Mutations in a Minibinder Designed Against a Streptococcal Membrane Protease

The target is a CPBP family intramembrane metalloprotease from Streptococcus.

Target sequence: MIFFTTVVSQPILEEILFRGILQEKLSRVSFWLSIIVTSVIFSYIHGNDTILNTQFISSLIYGMAYQTSKDLRFPIINHSLQNLIVLLTVVLLK

Starting minibinder: SFEDFLKFQLAAKGISFDLFKEAVKNGNGEEKFDELLKALKEDFKENPPSPEAQKEYEKAFDNFYKNFKEFAKEQQ

Computed backbone of the complex, before any changes:
């Protein structure tokens, strides 16, 4: 249950919101601005006072995947696989 | 390459690739991944996403699993 939410449900919902809606609207202004501004907001919402953190870097990756393809499948799958790798790391270290 | 993909994803989360490799080697990485994948597949059956989304996820997970098995063997 927790694995499905983290690996599937959250990446789908977050990428629809951040890439499908927010970054897509910002990309009408600037390619790079859309990626960077979306990533700042993504990092901030995940509860970090420091903008340059792992959430910011992850969002840059997802943002590049979206802007180069214009296909939500790429950022969604990348996000899911990254969460899977993190969960696998946690499980392996137990 | 798959190894470069892993390095990049781990670096984005601040996780040492060397630590990850040691964990895979010492932690029966193939067996642990099989357990995780089984749990994900059980959840798919209870709460399936759209058929198209499920197909994309199964394709991505199967590809990742194939590459991860070879990576894990290389650590032994």
């Amino acid at each position: 249950m927790i694995f499905f939410t983290t690996v599937v449900s959250q990446p789908i919902l977050e990428e629809i919101l951040f890439r499908g809606i927010l970054q897509e609207k910002l990309s009408r202004v600037s390619f790079w601005l859309s990626i960077i501004v979306t990533s700042v907001i993504f990092s901030y919402i995940h509860g970090n006072d420091t903008i340059l953190n792992t959430q910011f870097i992850s969002s840059l990756i997802y943002g590049m995947a979206y802007q180069t393809s214009k296909d939500l499948r790429f950022p969604i799958i990348n996000h899911s696989l990254q969460n899977l790798i993190v969960l696998l790391t946690v499980v392996l270290l137990k | 390459s798959f190894e470069d993909f892993l390095k990049f994803q781990l670096a984005a989360k601040g996780i040492s690739f060397d630590l990850f490799k040691e964990a895979v080697k010492n932690g029966n990485g193939e067996e642990k991944f099989d357990e995780l994948l089984k749990a994900l597949k059980e959840d798919f059956k209870e709460n399936p996403p759209s058929p198209e989304a499920q197909k994309e996820y199964e394709k991505a997970f199967d590809n990742f699993y194939k590459n991860f098995k070879e990576f894990a063997k290389e650590q032994q």

Every structure and outcome described here comes from computation, and none has been measured in the laboratory.

When F64W is introduced in the first trial, the complex with the target is predicted to be far weaker. In the starting design, F64 on the binder's fourth helix lies against target L81, L84 and I85, whereas the variant cannot be placed reliably on the target. Tryptophan keeps the aromatic character but adds a second ring, which may be more than this hydrophobic patch can accommodate. The starting design remains the parent, the design on which the next mutation is made.

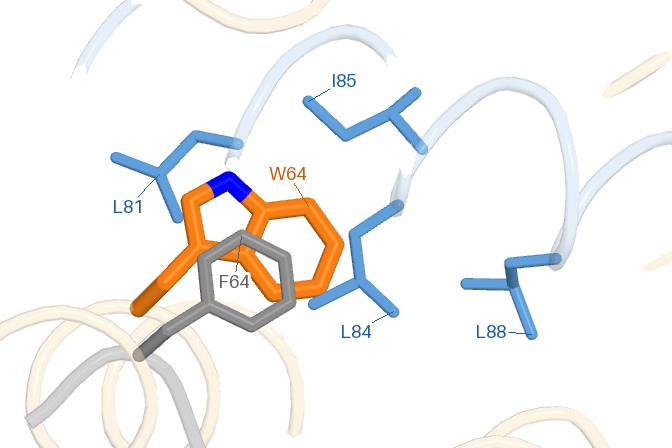
F64W beside target L81, L84, I85 and L88, with the old side chain in gray, the new one in orange and target residues in blue. Throughout, dashed lines are the polar contacts of just the one model drawn; the text counts only contacts that most of the models share.

With L10H, the computed binding is looser than the parent's. L10, on the binder's first helix, rests against target I85, and with histidine no dependable binding arrangement emerges. A polar ring is probably a poor substitute for leucine against a purely hydrocarbon side chain.

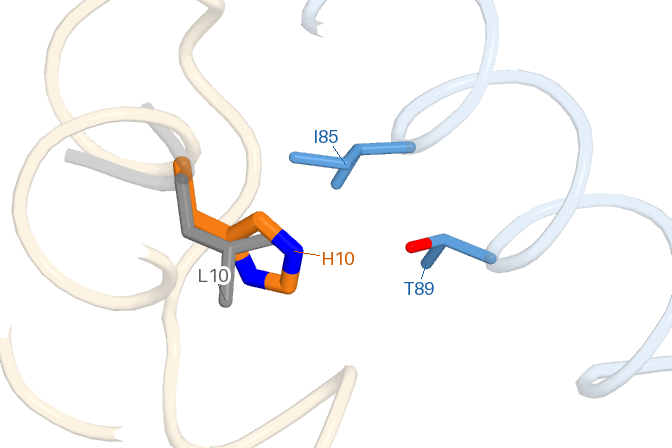
L10H with target I85 and T89.

The K32R variant is predicted to bind about as well as the parent. Lysine and arginine at this third-helix position both lie along target V91 and L92. Each offers a long aliphatic stem ending in a positive charge, so the stem presumably makes the contact and the form of the charged tip matters little. The parent keeps its lysine.

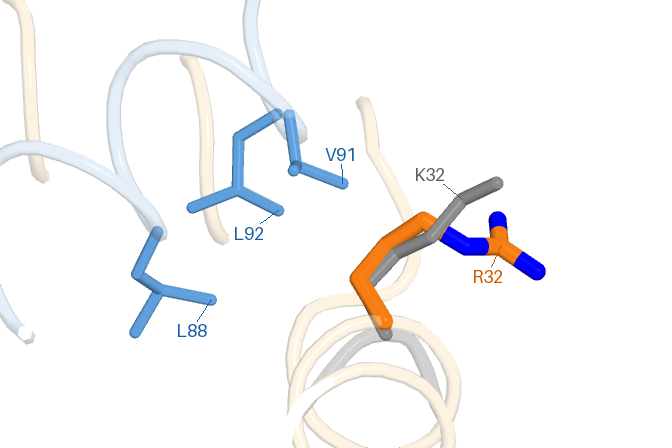
K32R with target L88, V91 and L92.

The L40I/E56L variant is expected to gain affinity for the target. On the third helix, I40 meets the same target residues as the leucine did, F3 and V7. On the fourth, L56 gives up the glutamate's salt bridge to target R73, but stays against that residue and also reaches target I77. Binder V24 newly touches target L92 as well. Added nonpolar contact may outweigh the lost charge pair, although neither mutation is tested alone and the credit cannot be divided. The double variant becomes the parent.

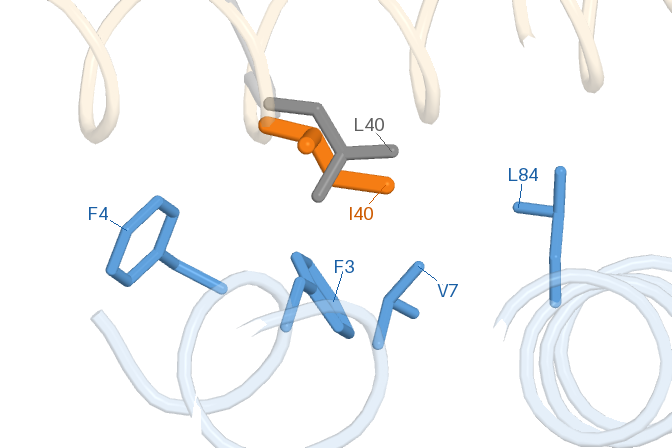
L40I with target F3, F4, V7 and L84.

When G14L is introduced, the modelled complex is much weaker. G14 sits in the loop after the binder's first helix and only grazes target T54, and the leucine variant finds no reliable position on the target. So slight a contact does not explain the loss. Glycine can adopt backbone angles that are costly for other residues, and the loop may need that freedom.

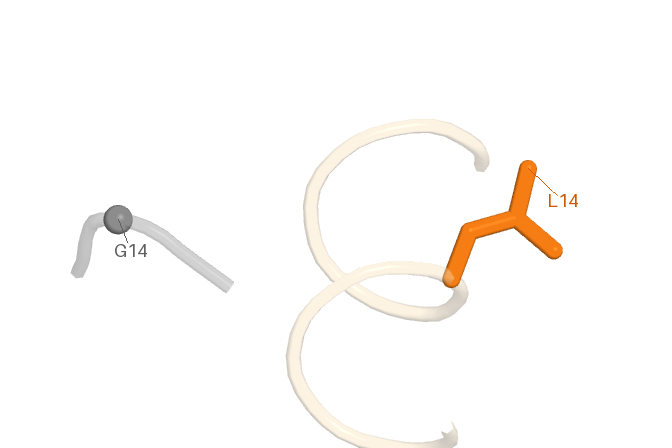
G14L laid onto the parent's pose, with no target residue close enough to be drawn.

For F5L, the prediction is a looser binder than the parent. F5 on the first helix lies against target L81, while leucine makes no consistent contact with the target. Binder Q9 engages target Q82 more closely, but binder K13 loses a hydrogen bond to target S58 and binder V24 leaves target L92. The smaller side chain apparently cannot span the distance that the ring does.

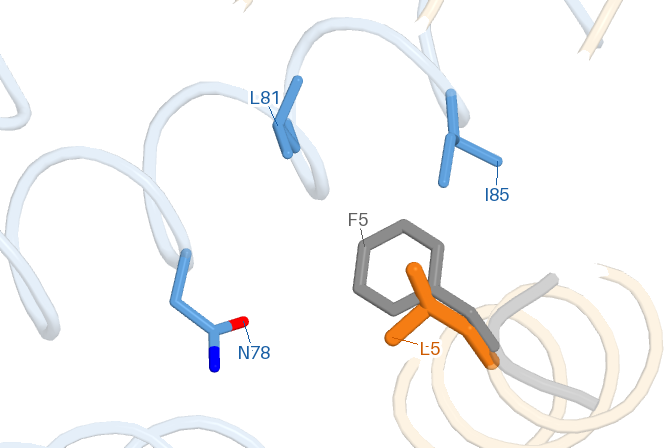
F5L with target N78, L81 and I85.

The Y57W variant is predicted to bind the target less well. In the parent, Y57 on the fourth helix is surrounded by target V8, I12, I76, I77 and S80, and forms a hydrogen bond to S80. Tryptophan retains only the contact with V8. The site seems matched to tyrosine, with nonpolar walls for the ring and a serine to pair with the hydroxyl, and the broader indole reproduces neither interaction fully.

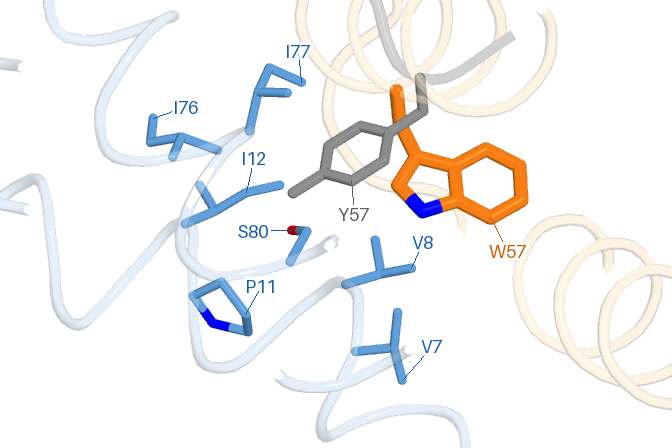
Y57W with target V7, V8, P11, I12, I76, I77 and S80.

The K13D/Y57F variant is expected to lose a great deal of affinity, and its placement on the target is uncertain. The parent's K13, on the first helix, lies along target Q82 and V86 and donates a hydrogen bond to target S58. Aspartate is much shorter and opposite in charge, while phenylalanine at binder position 57 lacks the hydroxyl that pairs with target S80. Either change could be harmful, and this trial cannot separate them.

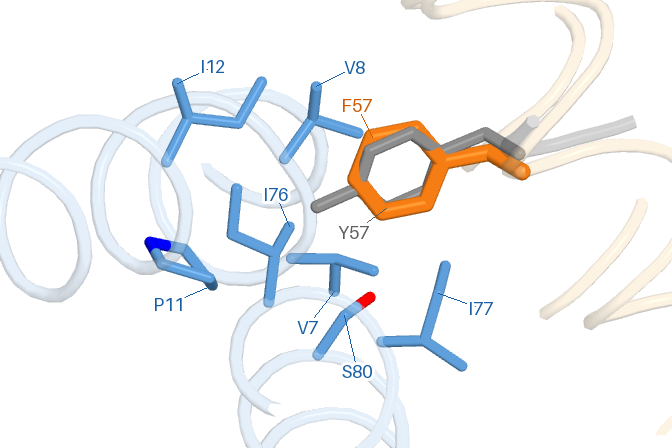
Y57F with target V7, V8, P11, I12, I76, I77 and S80.

When A23I is introduced, the predicted complex is weaker. Isoleucine at this second-helix position touches target L92 and L93, just as alanine does, and the neighboring binder residue V24 loses its contact with L92. The extra bulk finds no new partner, which suggests that the helix already lies close enough for a methyl group to suffice.

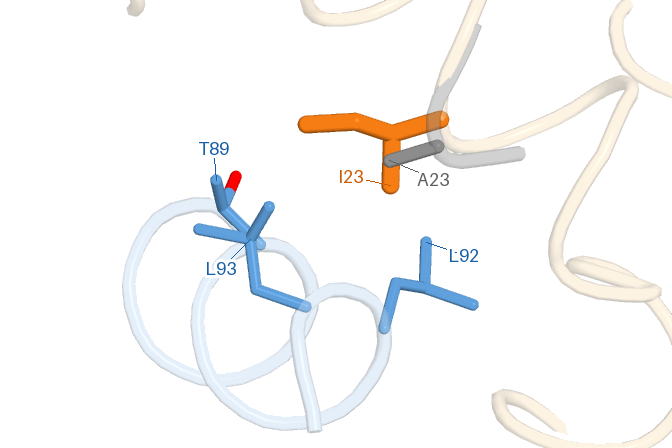
A23I with target T89, L92 and L93.

With F33L, the computed binding is far tighter than the parent's. Leucine on the third helix keeps the phenylalanine's contacts with target L84 and L88. Binder L37 now reaches L84, while binder L36 leaves it and binder V24 parts from target L92. These exchanges alone hardly explain so large a gain, but a smaller, more flexible side chain may let the helix settle more comfortably among the target's leucines. F33L joins L40I and E56L in the parent.

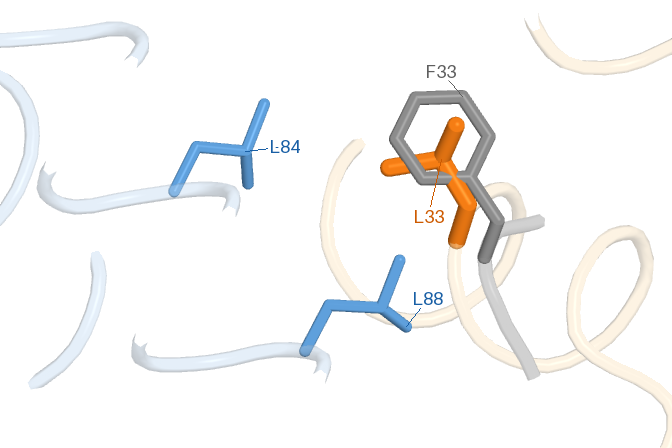
F33L with target L84 and L88.

The A23L/F61W variant is predicted to bind worse than this parent. L23 has the same target partners as alanine, L92 and L93. On the fourth helix, W61 keeps target V7 but trades target L84 for V8. Binder L36 gains target V91 and binder Y57 gains a hydrogen bond to the backbone of target V8, while binder L19, A39 and Y57 lose target L93, F3 and I76, respectively. Two larger side chains seem to displace the fit without improving it, though their separate effects are unknown.

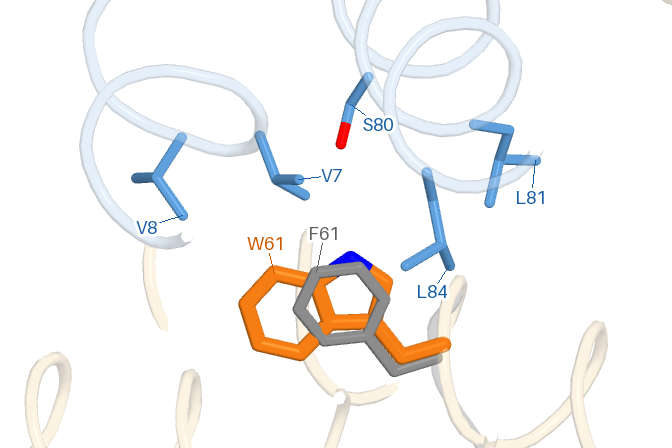
F61W with target V7, V8, S80, L81 and L84.

The F8Y/F64I variant is expected to lose much of the parent's affinity. F8 on the first helix touches target I61, whereas tyrosine has no lasting contact. I64 retains target L81 and L84 but no longer reaches I85, and binder F61 also slips off L84. New contacts from binder F5 to target I85 and from binder Q9 to target Q82 do not compensate. The added hydroxyl and the lost ring could both disturb hydrophobic packing, so neither can be blamed alone.

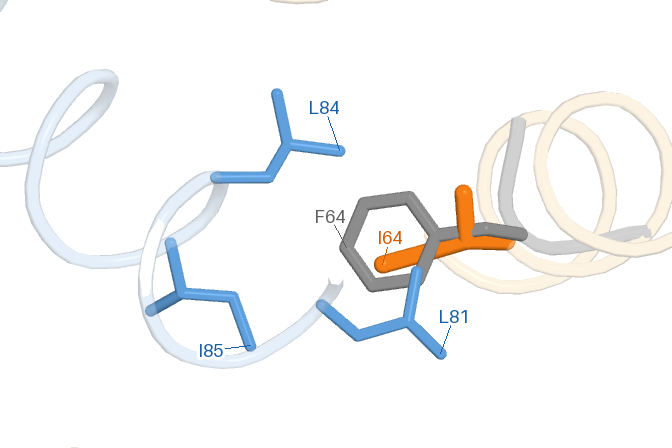
F64I with target L81, L84 and I85.

When Q9Y is introduced, the modelled complex is weaker. Q9 on the first helix forms hydrogen bonds to target N78 and Q82 and rests against target I85. Tyrosine keeps the bond to N78 and lies against target I61, Q82 and I85, but the bond to Q82 disappears, as does the contact of binder A39 with target F3. An amide can both donate and accept hydrogen bonds, and bridging these polar residues appears more valuable than covering additional surface.

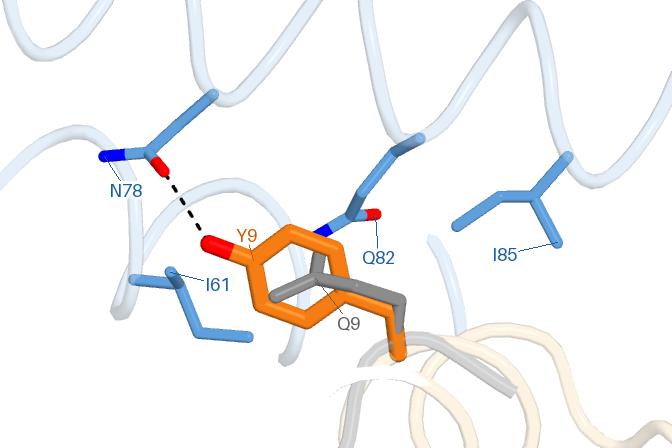
Q9Y with target I61, N78, Q82 and I85.

For L10Y, the prediction is a far looser binder. Tyrosine keeps the leucine's contact with target I85 and extends to form a hydrogen bond with target T89. Binder F5 gains I85, and binder F20 gains target L88 and L92. However, binder I15 loses T89, binder Q9 loses its bond to target N78, and binder A39 leaves target F3. The large ring may make its new bond at the cost of unsettling established interactions.

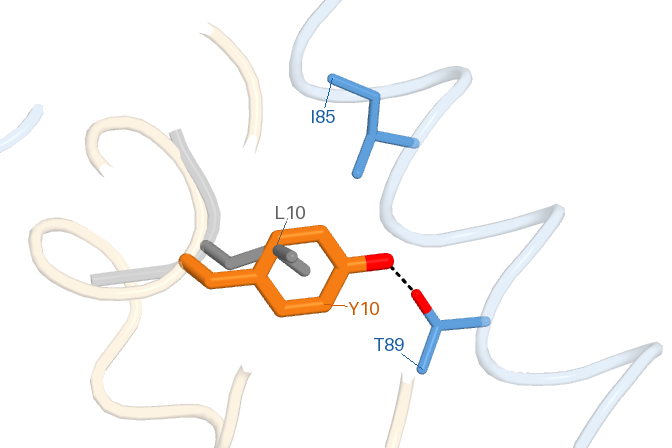
L10Y with target I85 and T89.

The L10V variant is also predicted to bind worse. Valine only brushes target I85, and binder F20 comes into contact with that residue. Since histidine, tyrosine and valine all fall short of leucine, the position seems to need a nonpolar side chain long enough to reach I85 without the bulk of a ring.

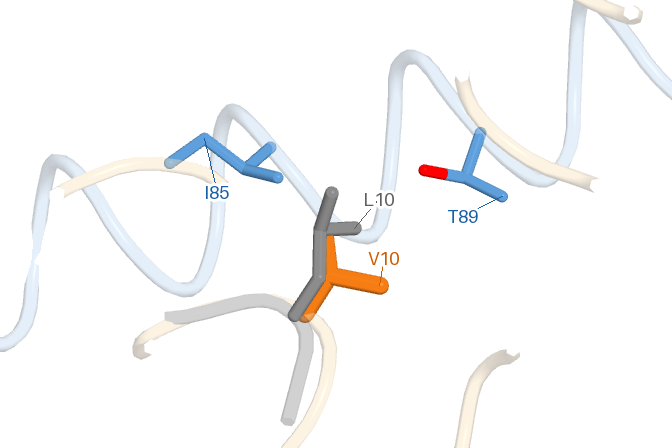
L10V with target I85 and T89.

The Q9N/L37F variant is expected to lose affinity by a wide margin. Asparagine keeps the hydrogen bond to target Q82 and the contact with target I85 but, being shorter, misses target N78. On the third helix, F37 touches target L84 as leucine did, while binder L36 replaces binder L33 against that residue. Binder L19 and A23 lose target L93 and L92, respectively, although binder F20 gains L92 and binder D43 bonds to the backbone of target F3. The broken polar bridge and crowding near L84 are both plausible causes.

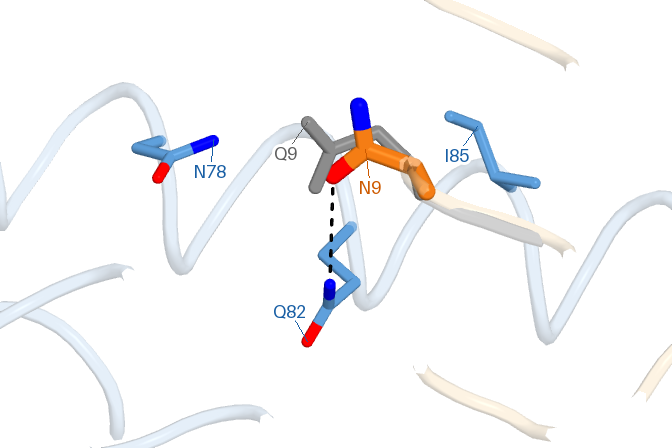
Q9N with target N78, Q82 and I85.

When I15K/F64M is introduced, the predicted complex is far weaker, with no trustworthy arrangement of the partners. Lysine places a charge in the binder loop where I15 lay against target T89. Methionine substitutes a flexible chain for the ring that spanned target L81, L84 and I85. Every variant altering F64 has fared much worse, but only F64W isolates that position, so the lysine may share responsibility here.

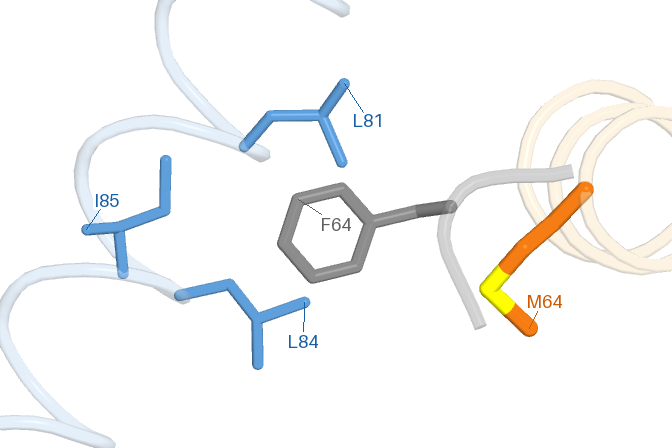
F64M laid onto the parent's pose, with target L81, L84 and I85.

With F8I, the computed binding is tighter than the parent's. Isoleucine on the first helix meets target I61, as phenylalanine did, so the contacts do not account for the gain. A compact, branched side chain may simply fit the target's isoleucine better than a flat ring does. F8I is carried into the parent.

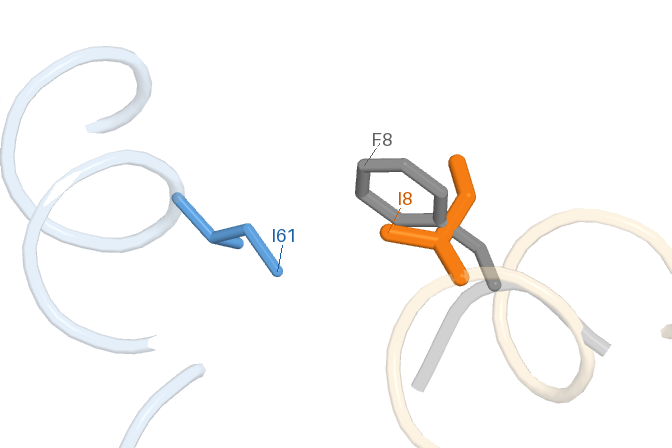
F8I with target I61.

The Y57R variant is predicted to bind far worse. Arginine keeps only target V8, losing I12, I76, I77 and S80 along with the hydrogen bond. Binder L33 and L37 both leave target L84, and new contacts from binder D43 and N47 around target M1 and F4 do not make up the difference. As with tryptophan, the replacement seems unable to occupy the tyrosine's site, and its charge is probably unwelcome in such nonpolar surroundings.

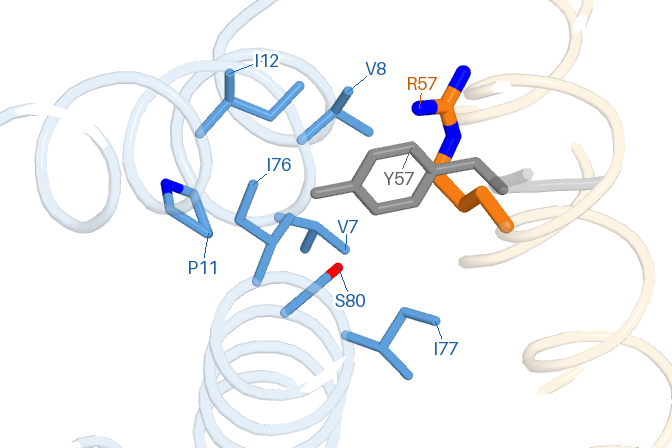
Y57R with target V7, V8, P11, I12, I76, I77 and S80.

The best design overall is F8I/F33L/L40I/E56L. It is predicted to bind far better than the starting design, and its interface is modelled with confidence.

Final minibinder: SFEDFLKIQLAAKGISFDLFKEAVKNGNGEEKLDELLKAIKEDFKENPPSPEAQKLYEKAFDNFYKNFKEFAKEQQ

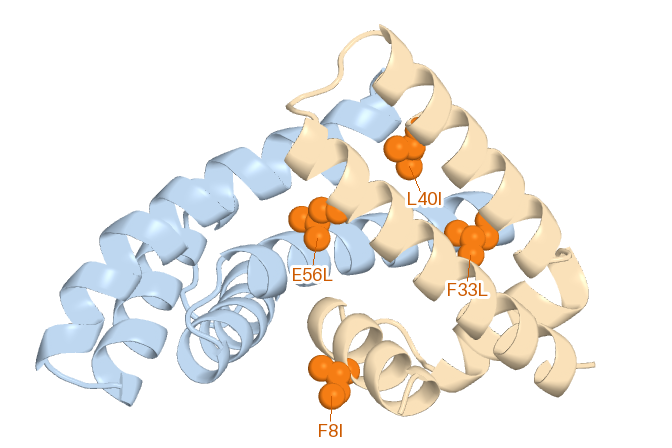
The final complex, with the target in pale blue, the binder in pale orange and side chains that differ from the start as orange spheres.

For this target, the predictions favor a largely hydrophobic binder surface with a few precisely placed polar groups. Target L81, L84, I85 and L88 form the center of the interface, met by phenylalanine at binder positions 5, 61, 64 and 68 and by leucine at 6, 10, 33, 36 and 37. Aliphatic side chains are preferred to phenylalanine at binder positions 8 and 33. Binder I40 against target F3 and V7, and binder L56 against target R73 and I77, are favored as a pair. Among the polar contacts, binder position 9 is best served by glutamine bridging target N78 and Q82, and position 57 by tyrosine enclosed in its nonpolar site and bonded to target S80. Binder position 32 accepts either lysine or arginine.

The predictions argue against enlarging binder G14, A23 or F64, shortening F5 or L10, placing a polar ring at position 10, or putting tryptophan or arginine in place of Y57. On this surface, they favor side chains sized to their sites over larger ones that merely reach more of the target.